Mutating a minibinder against a pineapple Bet v I/major latex protein

The starting design was a 65-residue helical minibinder, set against a Bet v I/major latex protein domain-containing protein from Ananas comosus. All structures and outcomes here were computed, so any effect on binding, however reasonable, is only a prediction.

Target sequence: MVAGCVSDEAKFAVGLDRLWKVFRDDHVHLPKMVPDHVASAEIVEGDGGPGTVKKIAFTPAAKIVTYVKRRLVMLDESNHVFKYEVLEGGVSEKIKSQTFEFKFESTGDETCVVELKVEYDTVDDEPLGAEEEKKLIQGPFMLFRGVEQYLLANPGA

Starting design: RRRDRDRDRDRDRERILELRSLYLDKFMRLFFYDDVDPDYDEFMKWYDENDVDALRDYIEDLENN

A model of the two together, with the target as the first chain:
């Protein structure tokens, strides 16, 4: 096992509260907001707080990533931070464990920045390649872009 | 008179955002589901600039290879 960590940030043209609300409650929002990519999302255990397990199923064209099941391990409403660990599914047969920590920060009334930190352990002693590691960050941010696009097209949502 | 130009600008902006949305959806499919390994940073550059002609050319090149 080799431990790795990758982090990056992305800027969004929607206010902090709008983006935070969607991803805090992504089981409610994602199938409606990005229906071409998320087929279903549901709580399978818990009530929405720490310990809650959600299953996000992607559309059938996603042969590499068909679903992810993840546990919310930390939720900080005051600082707009949440962290989850992947229990099943997800991206790579090379990864044994992985956690995703998201921090949302306001940069204006209709803008924010999201910081993402991914920590992982590999299955064997081979480290993850640089391009594979970047995709751990880029994948979630692409989903955020789909949501951003929905929110821009639907200002009342 | 100035109203007509404002209306034309609003329609143009809305059309740009619609095309930008279309190309994001296509890019997400290539990124997540295809054997093609598209360049995330290059796409996001054009996406952030609302350069729908560049987005179209990039996506069509990937889809036709």
């Amino acid at each position: 096992m080799v431990a790795g960590c990758v982090s990056d940030e992305a800027k969004f043209a929607v206010g902090l509260d709008r983006l935070w609300k969607v991803f805090r409650d992504d089981h409610v929002h994602l199938p409606k907001m990005v229906p071409d990519h998320v087929a279903s999302a549901e709580i399978v255990e818990g009530d929405g707080g720490p310990g809650t397990v959600k299953k996000i199923a992607f559309t059938p064209a996603a042969k590499i990533v068909t679903y992810v099941k993840r546990r919310l391990v930390m939720l900080d409403e005051s600082n707009h931070v949440f962290k989850y660990e992947v229990l099943e599914g997800g991206v790579s047969e090379k990864i044994k464990s992985q956690t995703f920590e998201f921090k949302f920060e306001s940069t204006g009334d209709e803008t924010c920045v999201v910081e993402l930190k991914v920590e992982y352990d590999t299955v064997d002693d081979e480290p993850l390649g640089a391009e594979e590691e970047k995709k751990l960050i880029q994948g979630p941010f692409m989903l955020f872009r789909g949501v951003e696009q929905y929110l821009l097209a639907n200002p009342g949502a | 008179r100035r109203r007509d130009r404002d209306r034309d600008r609003d329609r143009d902006r809305e059309r740009i955002l619609e095309l930008r949305s279309l190309y994001l959806d296509k890019f997400m499919r290539l990124f997540f589901y295809d054997d093609v390994d598209p360049d995330y940073d290059e796409f996001m550059k054009w996406y952030d600039e609302n350069d729908v002609d560049a987005l179209r050319d990039y996506i069509e090149d990937l889809e036709n290879n």

The binder's first helix lay against a helical stretch of the target. Binder F27, M28, F31 and F32, with Y40 from the second helix, surrounded target M142. To one side, binder L24 and M44 leaned on target R145, and binder S21 hydrogen-bonded to target Q149. In the binder's connecting loop, Y33 rested on target loop residues A61 and A62, and D37 formed a salt bridge with target K135. Binder D25 sat near the like-charged target D36. This design served as the current lead until a mutant outranked it.

The first mutant, F to L at position 27, R to Y at 29 and Y to M at 33, was disfavored by the calculation. In the first helix, F27 had packed on target M142 and R29 had grazed target D36 and H37, while Y33 had covered the target loop. The mutant had no reliable pose, so its new contacts were unknown. Losing aromatic surface may have hurt.

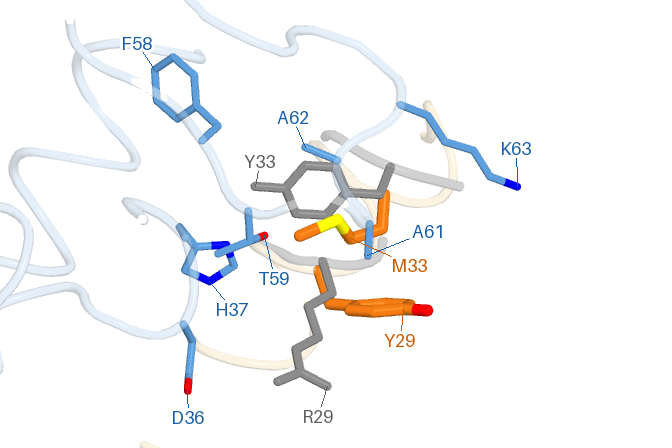
Y to M at 33 and R to Y at 29 near target D36, H37, A61 and A62, with old side chains gray, new ones orange and target residues blue. The close-ups each come from a single predicted structure, whose polar contacts are dashed; only those that persist from model to model count as bonds in the text.

The calculation strongly disfavored L to R at position 24, M to V at 28 and R to H at 29, and could not place this mutant with confidence. L24 had packed on target R145 and Q149, and M28 on target H37 and M142. Arginine may have been repelled by R145, and valine has less reach than methionine, but these effects could not be separated from the change at the peripheral position 29.

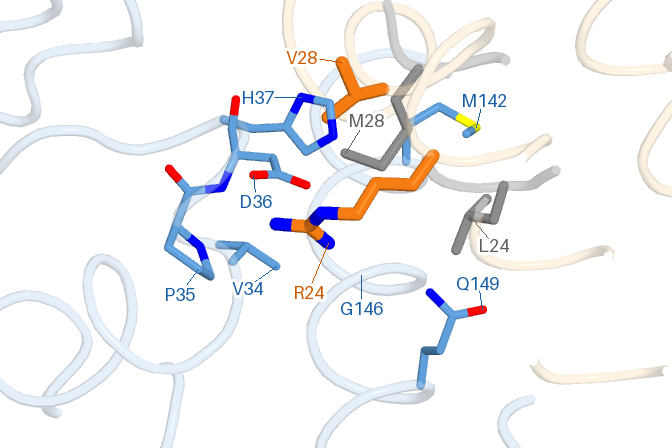
M to V at 28 and L to R at 24, overlaid on the earlier pose near target H37, M142 and Q149.

R to P at position 29 with D to F at 41 was also heavily disfavored, with no dependable pose. Neither original residue had made much contact, with D41 in the second helix only brushing target Q138. Proline lacks a backbone amide hydrogen and may have disrupted the first helix just ahead of binder F31 and F32.

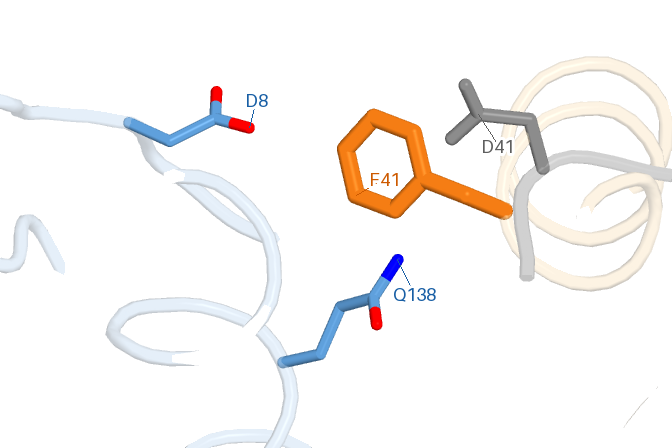
D to F at 41, with target D8 and Q138.

Changing R to Q at position 20 and F to N at 27 gave a strongly disfavored mutant whose placement was uncertain. R20 had only skimmed target Q149, whereas F27 had packed on target M142. A small polar amide is a poor partner for methionine, making position 27 the likelier cause.

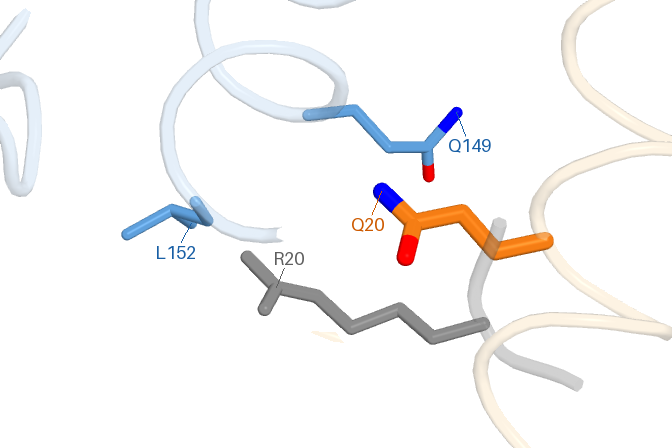
R to Q at 20, overlaid on the earlier pose near target Q149 and L152.

F to H at position 32, D to Y at 37 and M to D at 44 were together disfavored by a wide margin. No trustworthy pose emerged. The mutations removed a hydrophobic ring from target G139 and M142, the charge paired with target K135, and the methionine against target R145. Any of these could have contributed.

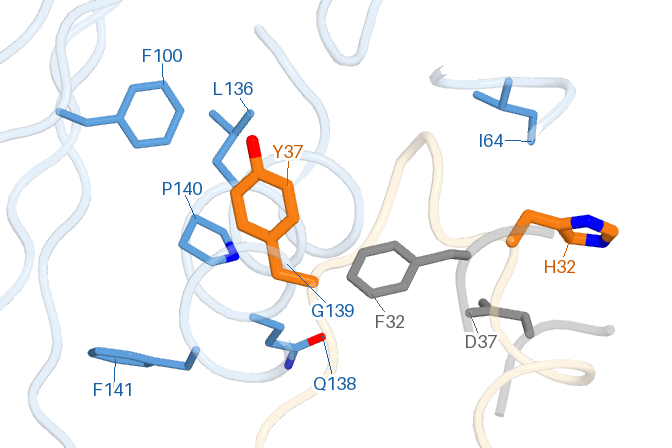
D to Y at 37 and F to H at 32, overlaid on the earlier pose near target I64, Q138 and G139.

The calculation disfavored F to T at position 32 with Y to H at 40, again without settling on a pose. Both original rings had touched target M142, and Y40 had also packed on target Q138. Smaller, more polar side chains probably covered this patch less well.

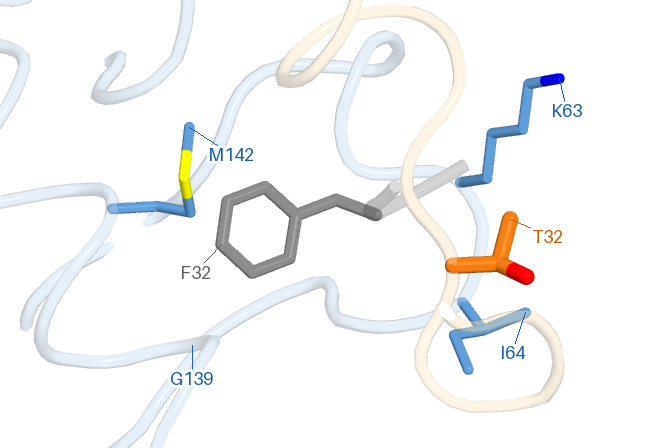
F to T at 32, with target K63, I64, G139 and M142.

R to K at position 29 with Y to Q at 33 was favored by the calculation and became the current lead. K29 stayed peripheral, near target H37 and A61. Q33 gave up the tyrosine's packing and only brushed target A61, K63 and I64. The gain appeared next door, where binder F32 now packed on target A62 and formed backbone-to-backbone hydrogen bonds with target K63 and I64. Removing the bulky ring may have let the two backbones approach, though the mutations were not tested separately.

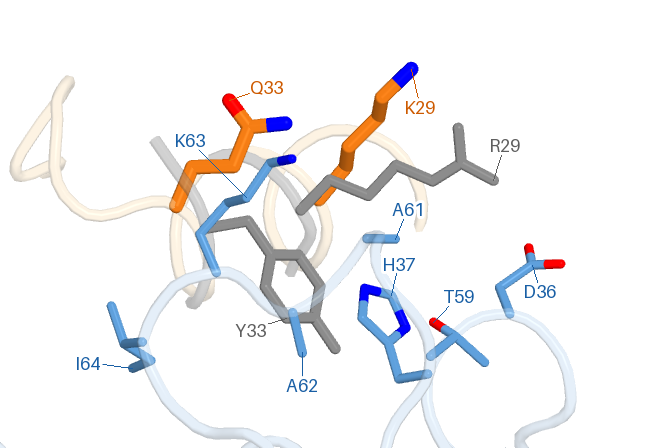
Y to Q at 33 and R to K at 29, with target D36, H37 and A61 to I64.

The calculation also favored R to K at position 20 with D to K at 25, and both were carried forward. R20 had grazed target Q149 and L152, while K20 made no lasting contact. D25, which in the current lead hydrogen-bonded to target Q149, gave way to a lysine lightly touching target D36. A positive charge plausibly suited that acidic neighbor better. Elsewhere, binder Y47 gained a hydrogen bond to target E148.

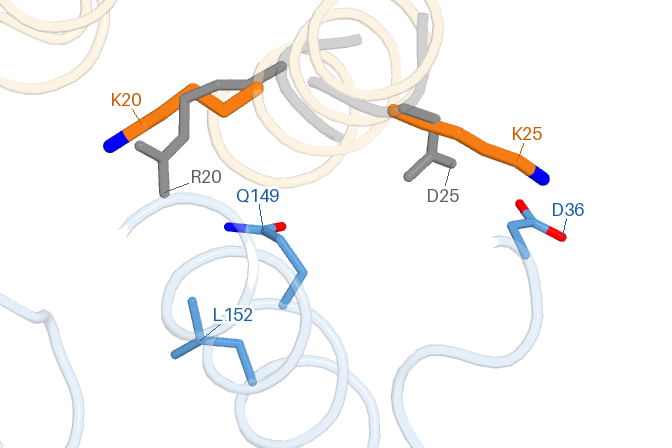
D to K at 25 and R to K at 20, with target D36, Q149 and L152.

F to V at position 27 with Q to S at 33 was strongly disfavored. V27 still met target M142, and S33, like the glutamine, only skimmed the target loop. Binder Y40 gained packing on target F141, but binder D37 and D41 came near the like-charged target E131 and D8. Valine, smaller and less suited to helices, may have let the binder shift unfavorably.

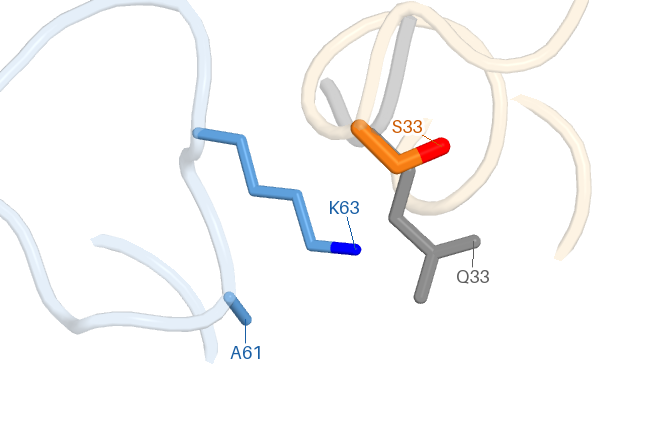
Q to S at 33, with target A61 and K63.

A mutant with F to L at position 32 and Y to F at 40 was sharply disfavored too. L32 kept the backbone hydrogen bonds and the packing on target A62 and I64, but no longer reached target H37 or M142. F40 retained the tyrosine's contacts with target Q138 and M142. Binder F31 lost target G139, and binder D37 lost its salt bridge and neared target E131. Leucine seemed too small to span the gap between the target's loop and helix.

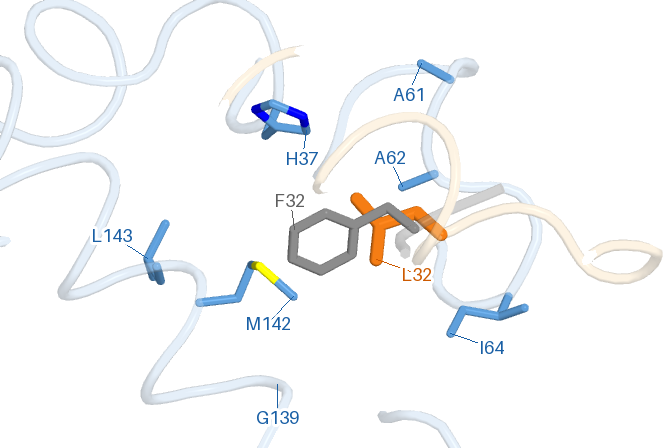
F to L at 32, with target H37, A62, I64 and M142.

The calculation was indifferent to D to A at position 41 with M to A at 44, so the current lead stayed. These second-helix mutations removed a salt bridge to target K134 and packing on target R145, leaving only a light touch between A41 and target Q138. Binder D37 lost target K135, while binder D34 packed on it and binder F31 reached target I64. The lost contacts were apparently dispensable or offset.

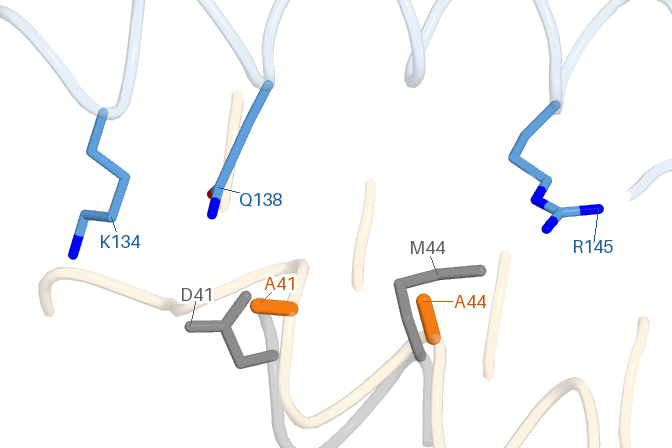
D to A at 41 and M to A at 44, with target K134, Q138 and R145.

L to I at position 17, D to E at 48 and A to G at 54 were favored as a set, and this mutant became the current lead. In the first helix, I17 packed on target L152, which leucine had only grazed. In the second, E48 kept the aspartate's salt bridge to target R145. Position 54, in the third helix, had no steady contact before or after. Binder S21 and Y47 gained packing on target Q149, although binder D41 lost target K134. A closer fit at this end of the site may explain the gain.

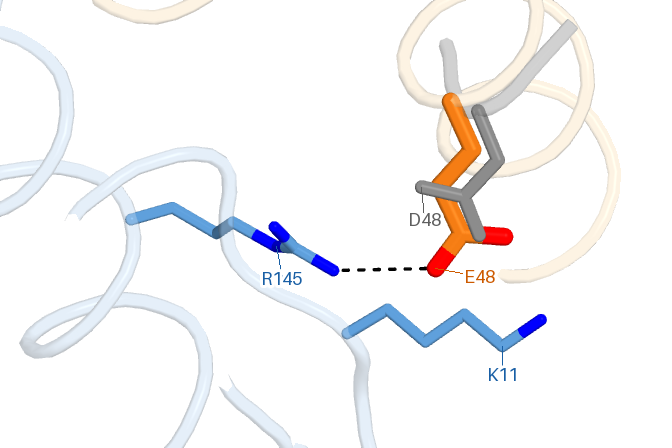
D to E at 48, with target K11 and R145.

The combination of F to H at position 32, Q to Y at 33 and Y to F at 40 was heavily disfavored. H32 touched only target K63, losing the phenylalanine's broad packing and backbone hydrogen bonds. Y33 traded a hydrogen bond to the backbone of target A61 for contacts with target I64, V91 and K135, while F40 packed as the tyrosine had. Binder F31 lost target G139 and binder D37 lost its salt bridge. The new tyrosine contacts evidently did not make up for these losses.

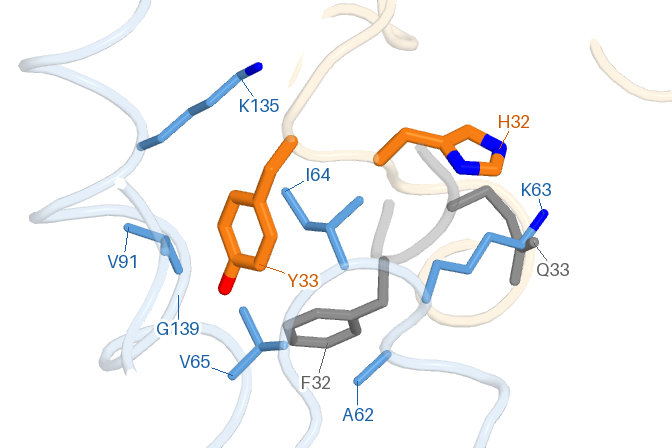
F to H at 32 and Q to Y at 33, with target A62, K63, I64, V91 and K135.

L to M at position 24 with F to L at 27 was strongly disfavored by the calculation. M24 still packed on target R145 and Q149, and L27 on target M142. Nearby changes were mixed: binder M28 gained target G146 and binder F31 gained target I64, while binder D34 lost target K63 and binder Y47 lost target R145. The contacts did not explain so large a drop.

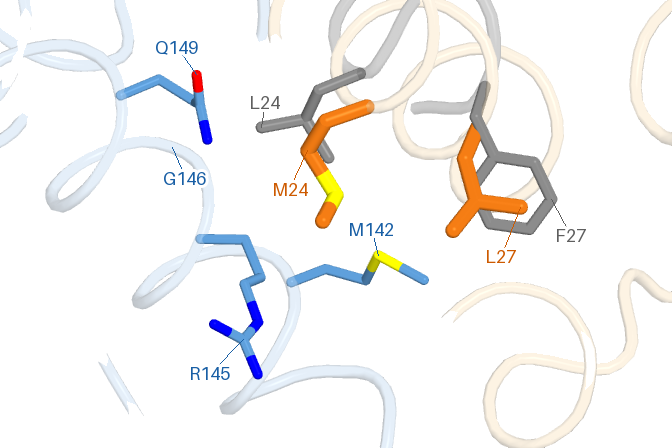
L to M at 24 and F to L at 27, with target M142, R145, G146 and Q149.

The calculation strongly disfavored K to L at position 20, F to L at 32 and D to S at 34. Position 20 still only grazed target Q149. L32 kept target H37 and A62 but lost target I64, M142 and the backbone hydrogen bonds. S34 lost the aspartate's packing on target K63, binder Q33 its bond to target A61, and binder F31 its contact with target G139. The hold on the target loop appeared to have loosened.

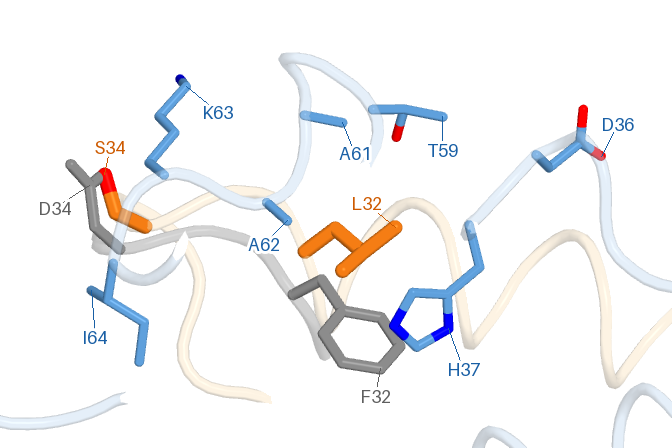
F to L at 32 and D to S at 34, with target H37 and A61 to I64.

L to H at position 30 with V to T at 36 was neither favored nor disfavored, and was not kept. Neither position, in the first helix and loop respectively, steadily touched the target before or after. Binder D34 left target K63 and replaced binder D37 in the salt bridge to target K135. Binder F32 gained target L143, while binder Q33 lost its hydrogen bond. These exchanges seemed to balance.

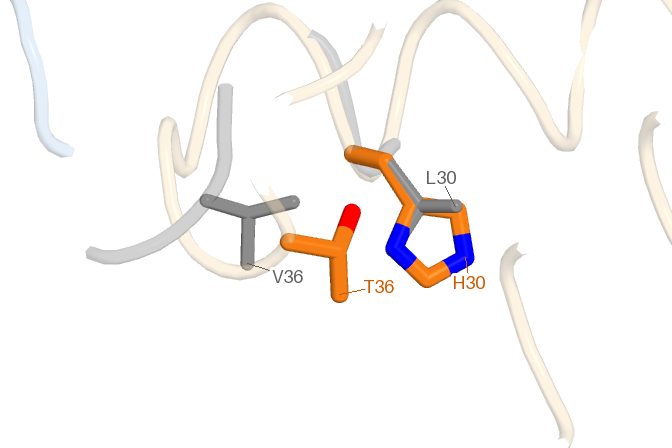
L to H at 30 and V to T at 36, with no target residue close enough to be drawn.

The best design carried I17, K20, K25, K29, Q33, E48 and G54. The calculation favored it greatly over the start and modelled its interface with confidence.

Final design: RRRDRDRDRDRDRERIIELKSLYLKKFMKLFFQDDVDPDYDEFMKWYEENDVDGLRDYIEDLENN

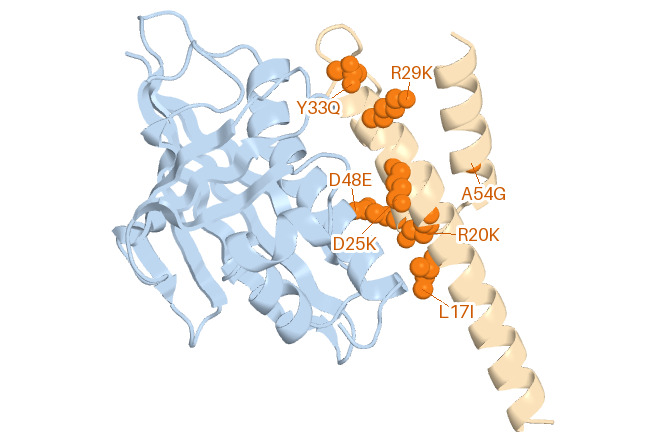
The whole final complex, with the target pale blue, the binder pale orange and side chains that differ from the start as orange spheres.

The predictions favored a hydrophobic cluster around target M142, built from binder F27, M28, F31, F32 and Y40. F32 bridged the target's helix and loop, with its ring on H37, A62, I64 and M142 and its backbone bonded to K63 and I64. Every mutant that replaced F27, F32 or Y40 was disfavored, even with hydrophobic substitutes, although each also carried other mutations.

Around this core, the predictions favored glutamine at binder position 33 beside the target loop, and lysine at 25 near target D36. At the other end, they favored aliphatic side chains at 17 and 24 against target L152, R145 and Q149, S21 and Y47 for hydrogen bonds to target Q149 and E148, and an acid at 48 facing target R145. An acidic binder loop residue usually paired with target K135, while binder positions 30, 36, 41 and 44 tolerated some change. The calculations argued against smaller or more polar side chains in the aromatic cluster and, more tentatively, against proline in the first helix or charges facing like charges on the target.